# Nanobody recognition of an SH3b domain-containing protein

The target, an SH3b domain-containing protein from Betaproteobacteria: MNWKNTTRQTLGTTVLCLAALAATAASAATQQMVSVKGSTLNMRSGPGTHTEVLWELKRGYPLKVLARKGRWLQVIDFEKDRGWVARSLTGSTPHHVVKSRVANMRSGPGTQHRIVGKVEYGEVLRTREKRADWVRVERDSGKIGWIAKRLLWGW

The starting nanobody: QVQLVESGGGSVQAGGSLRLSCAASGVLSSFAAVGWFRQAPGKQREFVAAIRSAGGSTYYADSVKGRFTITRDNAKNTMYLQMDSLKPEDTAVYYCNALKYKKNSGSEDYWGQGTQVTVSS

Predicted starting complex, target first:
Amino acid sequence: MNWKNTTRQTLGTTVLCLAALAATAASAATQQMVSVKGSTLNMRSGPGTHTEVLWELKRGYPLKVLARKGRWLQVIDFEKDRGWVARSLTGSTPHHVVKSRVANMRSGPGTQHRIVGKVEYGEVLRTREKRADWVRVERDSGKIGWIAKRLLWGW
Amino acid sequence: QVQLVESGGGSVQAGGSLRLSCAASGVLSSFAAVGWFRQAPGKQREFVAAIRSAGGSTYYADSVKGRFTITRDNAKNTMYLQMDSLKPEDTAVYYCNALKYKKNSGSEDYWGQGTQVTVSS
Repeated sequence: MNWKNTTRQTLGTTVLCLAALAATAASAATQQMVSVKGSTLNMRSGPGTHTEVLWELKRGYPLKVLARKGRWLQVIDFEKDRGWVARSLTGSTPHHVVKSRVANMRSGPGTQHRIVGKVEYGEVLRTREKRADWVRVERDSGKIGWIAKRLLWGW
Repeated sequence: QVQLVESGGGSVQAGGSLRLSCAASGVLSSFAAVGWFRQAPGKQREFVAAIRSAGGSTYYADSVKGRFTITRDNAKNTMYLQMDSLKPEDTAVYYCNALKYKKNSGSEDYWGQGTQVTVSS
């Protein structure tokens, strides 16, 4: 009997929460994104270190802030997983995550530009520049290139 | 740089008891779960017991249910395995284990160096 599969199944349950949301000050111009500031950050089931650790998030991982309770942020990621993270371990450095299975990384902003690499689902990229439908990103290796914005999630 | 250090192993007569300890260099509550595995000579490492980081849900191998109890002391950053009614077949090296679920990267196990438990008949 594999106890790790049982534990993972318990943590992998998605809770659908359908709520009527009134448009507020967070709806348009000031929607906040944060990224993991250090090497890792735990996403938890509630505010506080006494709550269940759901996921370990890697450096730069982008998150959208839904709410704040003291030193904790309620966040959602590109897979629509919700949780709580320690606010002090987040930062404002823009990042994107690849949300497509594979994305071409190009030498310039446009499909006419040479492909210089490929990135895969879940790779986290530092945002360097945004132009219309293209984002200039940097990999952990230091390689820089352009990816179509529709294949990315973040800011 | 997670480090796990086991202690409390030794020799005991069948029917006796031992308590194993696992001290973590990191925060024990930052793992999804922590637990124990064992490896007898000539056999593969097998699961013994685990406890989740919050809520305290415990899991046991069938061979140890009712005899072994896993607990956690977050204040001491230490996990324990109380082993009662020991049998010669419990003789093994016991390893502390800690588990993290990494987003978009699967899971990662961390292991201690092991502590010997010997149960003589």

The site combined a helix, bearing target W3, K4, T7 and L11, with strands and loops around target E52 and E56. Binder A33, F37, F47, A50 and L99 surrounded target W3, while CDR3 paired with the backbone of target E56 and reached the acidic target residues D77, E79 and D81.

Structures and effects on binding were computed, not measured, with each outcome resting on a prediction model's assessment of the interface. Each mutant was made from the working design, the best nanobody so far, and compared with it. Numbering is sequential along each chain, not an antibody scheme.

## 1. K103R

K103R, in CDR3, was predicted to be tolerated, with no clear gain. The lysine had formed salt bridges with target D77, E79 and D81 and lain against target W55, L57 and Y61. Arginine kept the charge but found no lasting partner, and the nanobody adopted a different pose. The contacts did not explain why this cost so little. Lysine was retained.

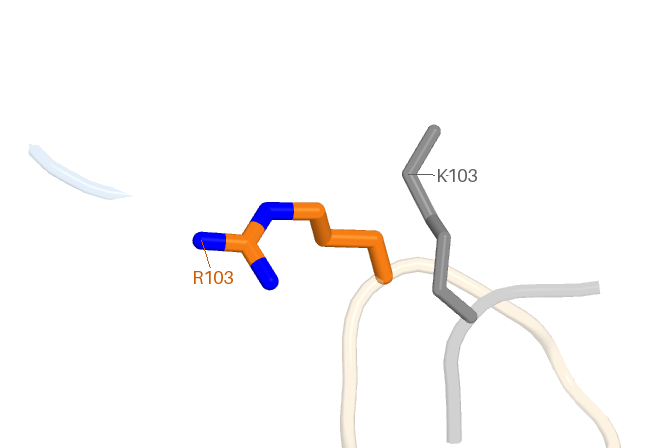
K103R, with the old binder laid onto the new pose, the old side chain gray and the new orange; target residues, blue in close-ups, are too distant to appear. In every panel, a dashed line is a polar contact in that particular model; the text counts only contacts that most of the models share.

## 2. S29N, Y101T and N104L

Combining S29N in CDR1 with Y101T and N104L in CDR3 gave a far poorer predicted binder, which could not be placed reliably. Binder Y101 had nestled among target T7, R8, L11 and W55, and binder N104 had hydrogen-bonded to target Y61 and E79. Binder S29 had been peripheral. Losing the ring or the amide could have been responsible, and the set was discarded.

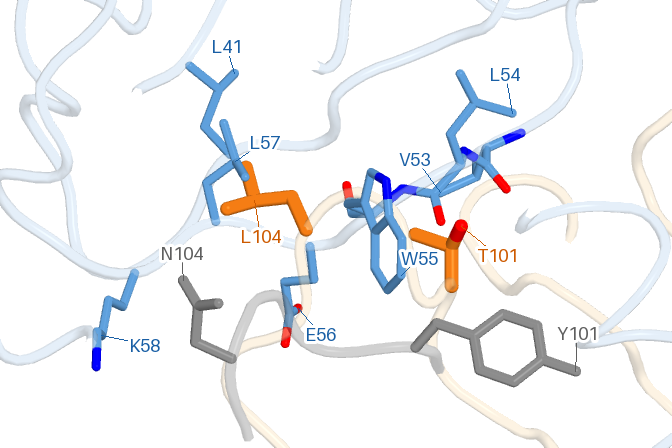
Y101T and N104L laid onto the earlier pose, beside target L41 and V53 through K58.

## 3. Y59D, Y101F and K102L

With Y59D in CDR2 and Y101F and K102L in CDR3, the modelled interaction got stronger. Phenylalanine gave up the tyrosine's hydrogen bonds to the backbone of target K4 and R8, but preserved the ring packing and the backbone pairing with target E56. The hydroxyl thus appeared dispensable. Binder L102 rested on target E56 as lysine had, and binder D59 only grazed target T6. No single mutation could be credited, and all three entered the working design.

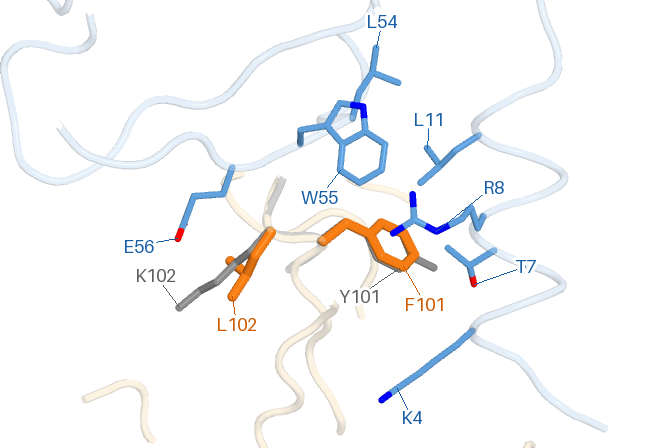
Y101F and K102L with target K4, T7, R8, L11, W55 and E56.

## 4. A33T

The CDR1 mutation A33T was predicted to destabilize the complex. Both side chains touched target W3, so the larger, more polar threonine may have fitted less well beside the indole ring. A new hydrogen bond from the backbone of binder S29 to target R44 did not compensate, and alanine stayed.

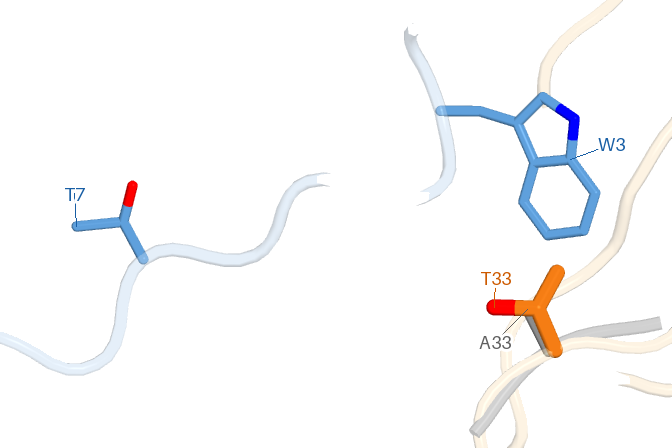
A33T beside target W3 and T7.

## 5. R52I, N97G and L99T

R52I in CDR2, with N97G and L99T in CDR3, was predicted to be severely damaging, and no dependable pose emerged. Binder R52 had hydrogen-bonded to target T10 and the backbone of target T7. Binder L99 had covered target W3, K4 and T7, while binder N97 had skimmed that tryptophan. The mutations probably eroded both polar and nonpolar contact with the helix. None was kept.

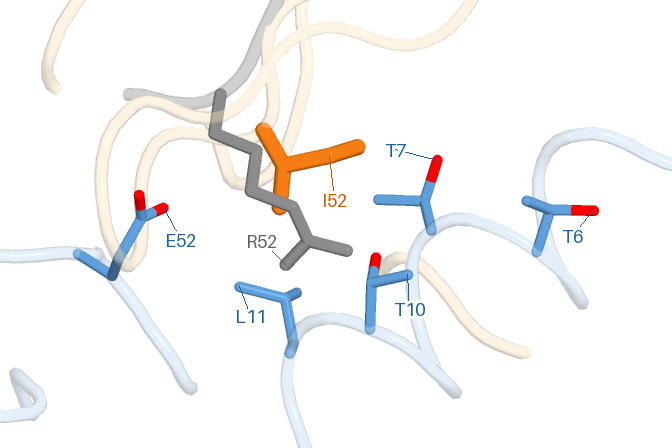
R52I laid onto the earlier pose, with target T6, T7, T10, L11 and E52.

## 6. A32G

A32G, in CDR1, made the modelled interaction much weaker and left the pose uncertain. The alanine had only brushed target L11, E52 and V53, too little to explain the loss. Glycine may instead have loosened the loop, since it allows the backbone more freedom. The mutation was dropped.

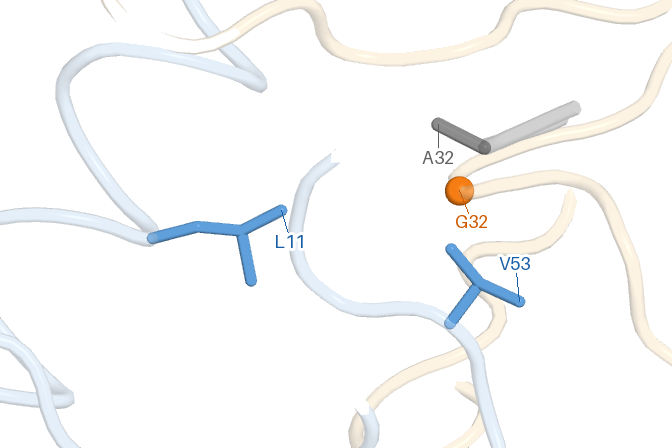
A32G near target L11 and V53.

## 7. F101W

The CDR3 mutation F101W left predicted binding about the same. Tryptophan kept the contacts with target T7 and W55 and the backbone pairing with target E56, but lost target R8 and L11. Binder R52 also stopped packing against target T10. The site apparently accepted a larger ring without profiting from it, so phenylalanine remained.

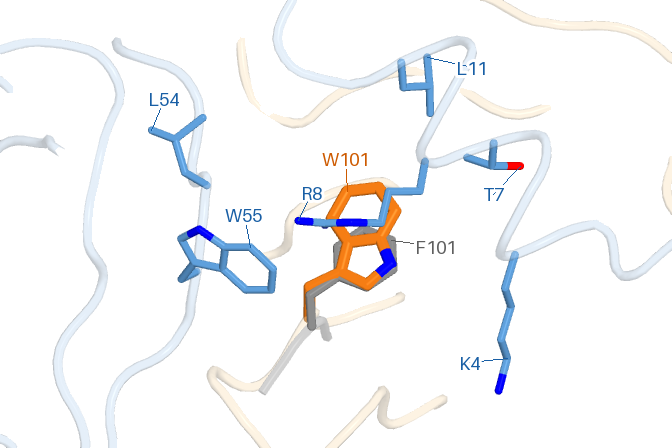
F101W among target K4, T7, R8, L11, L54 and W55.

## 8. G56S

G56S, in CDR2, was predicted to be advantageous. Neither residue held a steady contact with the target, but the side chain of binder S53 and the backbone of binder A54 gained hydrogen bonds to target E52. Replacing a flexible glycine may have settled the loop around that carboxylate. The serine was carried forward.

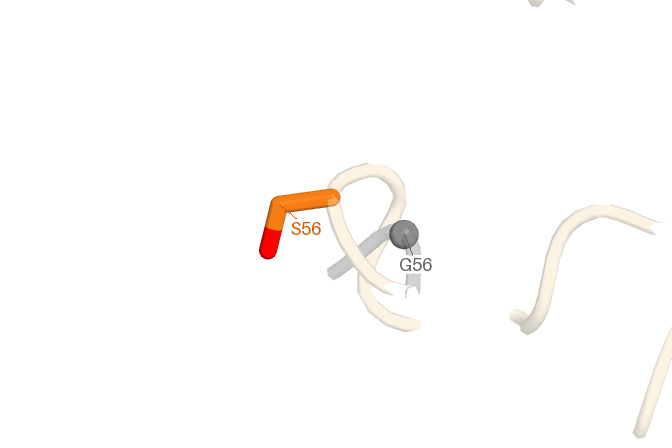
G56S, with no target residue near enough to draw.

## 9. L99A

Shortening a CDR3 side chain with L99A produced a poorer predicted binder. Leucine had spanned target W3, K4 and T7, whereas alanine reached only the tryptophan, and binder F101 lost touch with target L11. New hydrogen bonds from the CDR2 backbone to target E52 apparently could not offset the thinner packing against the helix. Leucine was kept.

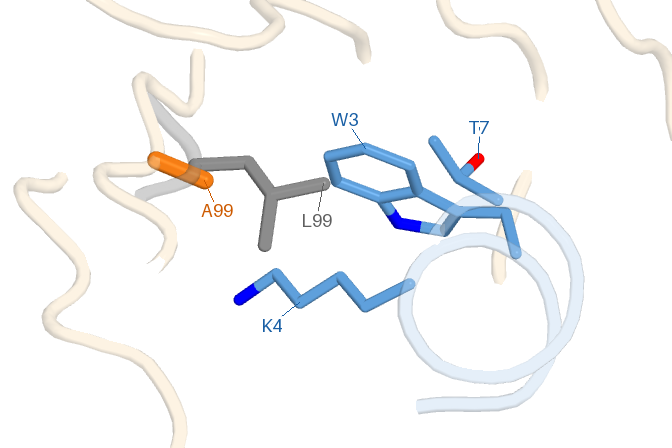
L99A facing target W3, K4 and T7.

## 10. V34N

V34N, in CDR1, was predicted to stabilize the complex. Neither valine nor asparagine engaged the target consistently, although the backbone of binder S53 gained a hydrogen bond to target E52. The benefit was presumably indirect, by a route the contacts did not reveal. V34N joined the working design.

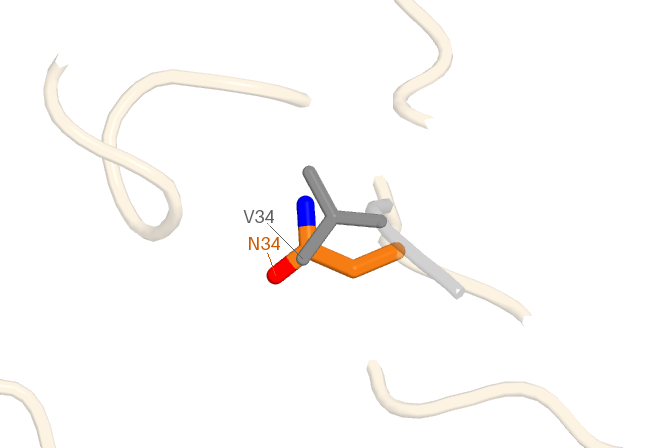
V34N, with no target residue within drawing range.

## 11. N97R, K100R and D109S

The CDR3 mutations N97R, K100R and D109S together were predicted to destabilize the complex greatly. Binder R100 preserved the salt bridge to target E56, though not the packing. Binder position 97 lost target W3, and position 109 lost its salt bridge to target K4. Binder R52 and L99 also shed helix contacts. Added positive charge may have been unwelcome near target K4, but the individual effects were not separable. The set was rejected.

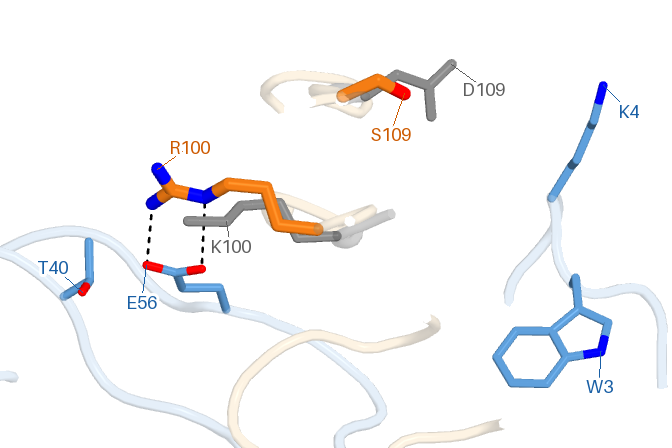
K100R and D109S with target W3, K4, T40 and E56.

## 12. S29F, S53A and S107V

The mutant carrying S29F, S53A and S107V, one in each CDR, was a much poorer predicted binder with no trustworthy pose. Binder S53 had hydrogen-bonded to target E52 and the backbone of target V53, and binder S107 to target K4. Removing those hydroxyls was a plausible cause, as was adding bulk at binder position 29 on the rim. The working design stood.

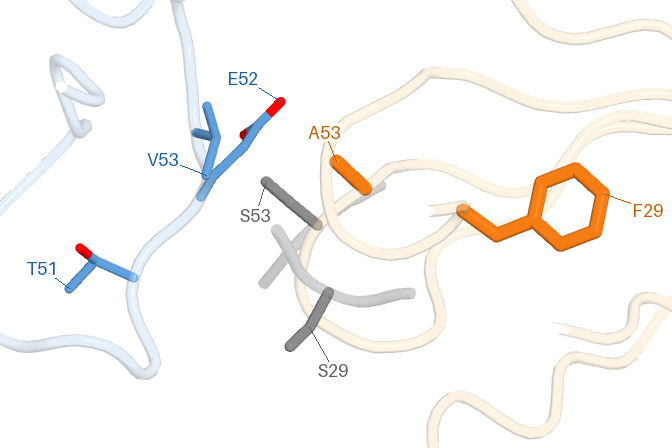
S53A and S29F with target T51, E52 and V53.

## 13. S53H

On its own, the CDR2 mutation S53H was predicted to be highly damaging. Histidine hydrogen-bonded to target R44 and the backbone of target T49 and T51, but forfeited the serine's bonds to target E52 and V53. Binder S30, R52 and A54 lost contacts too. The ring was probably too large for the close fit that serine allowed, and it was not adopted.

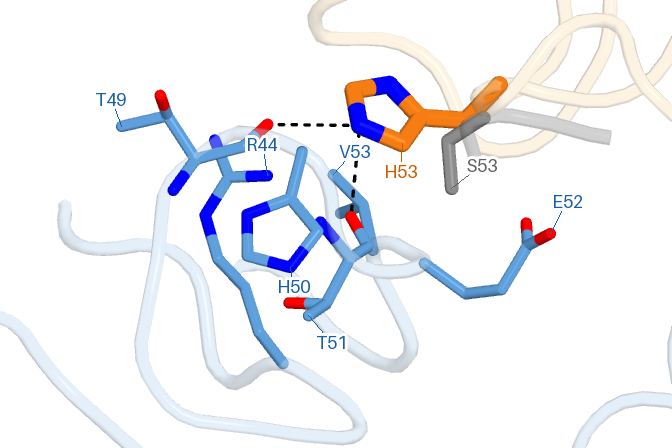
S53H with target R44 and T49 through V53.

## 14. L99A, F101G and E108Y

When L99A, F101G and E108Y were combined in CDR3, the modelled interaction got far weaker and the pose was unresolved. L99A had already been unfavorable alone, and glycine now removed the ring lying between the target helix and target W55. Binder E108 had lacked a regular partner, making lost packing the likelier explanation. All three were discarded.

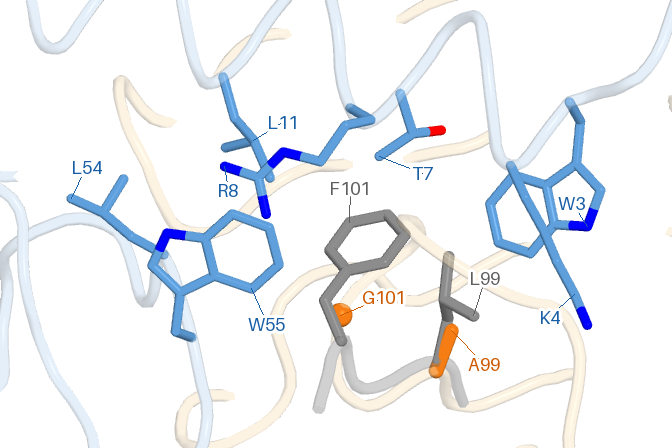
F101G and L99A laid onto the earlier pose, with target W3, K4, T7, R8, L11 and W55.

## 15. S56T

S56T, in CDR2, was predicted to be neutral. Both residues made only glancing contact with target E52, consistent with a position that shaped the loop and had room for an extra methyl group. Serine stayed.

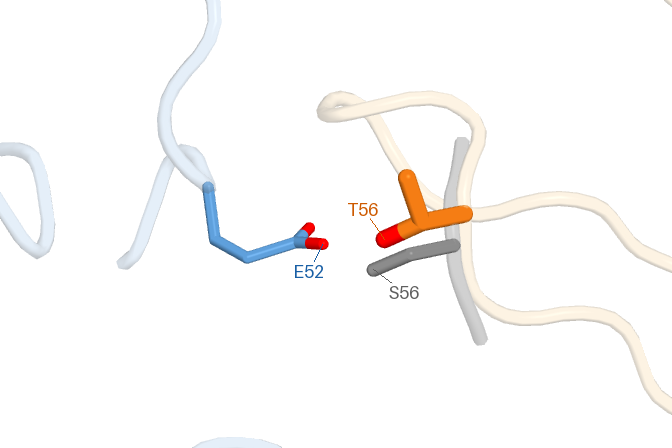
S56T near target E52.

## 16. N104F

The CDR3 mutant N104F was a poorer predicted binder. Phenylalanine spread across target Y61, F78, E79, Y121 and G122 but could not reproduce the amide's hydrogen bonds to target Y61 and E79. Binder K103 also lost its backbone pairing with target E56 and its contact with target Y61. Broader packing seemed a poor exchange for these interactions, so asparagine was retained.

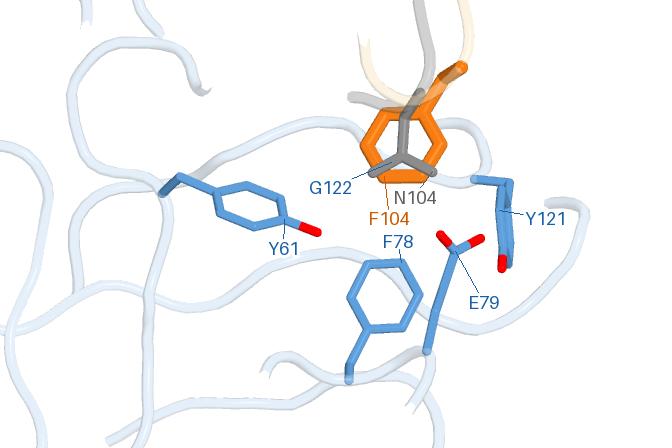
N104F against target Y61, F78, E79, Y121 and G122.

## The final design and the target's preferences

The best design carried V34N, G56S, Y59D, Y101F and K102L. It was a far better predicted binder than the starting nanobody, with a confidently modelled interface.

Its sequence: QVQLVESGGGSVQAGGSLRLSCAASGVLSSFAANGWFRQAPGKQREFVAAIRSAGSSTDYADSVKGRFTITRDNAKNTMYLQMDSLKPEDTAVYYCNALKFLKNSGSEDYWGQGTQVTVSS

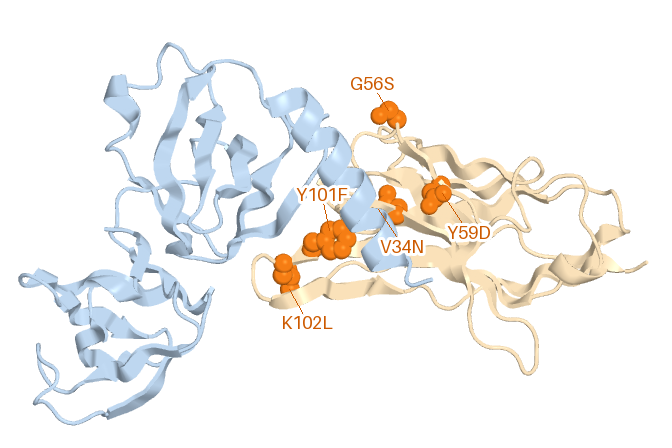
The final complex, with the target pale blue, the binder pale orange and side chains that differ from the start as orange spheres.

Along the target helix, the predictions favored nonpolar packing: a small binder A33 and aromatic F37 and F47 around target W3, a full-length leucine at binder position 99, and an aromatic ring at 101 reaching target W55. Binder R52, S107 and D109 added polar contacts, although none was tested alone.

Elsewhere, they favored compact hydrogen-bonding side chains, with binder S53 at target E52 and V53, and binder N104 at target Y61 and E79. Binder N34 and serine or threonine at 56 appeared to help indirectly. Binder K100 and K103 met the target's acidic residues, though arginine at 103 fared similarly in another pose.

The binder changes predicted to be most harmful on their own were glycine at 32 and histidine at 53. The predictions also argued against threonine at 33, alanine at 99 and phenylalanine at 104, even though each brought new contacts somewhere in the interface.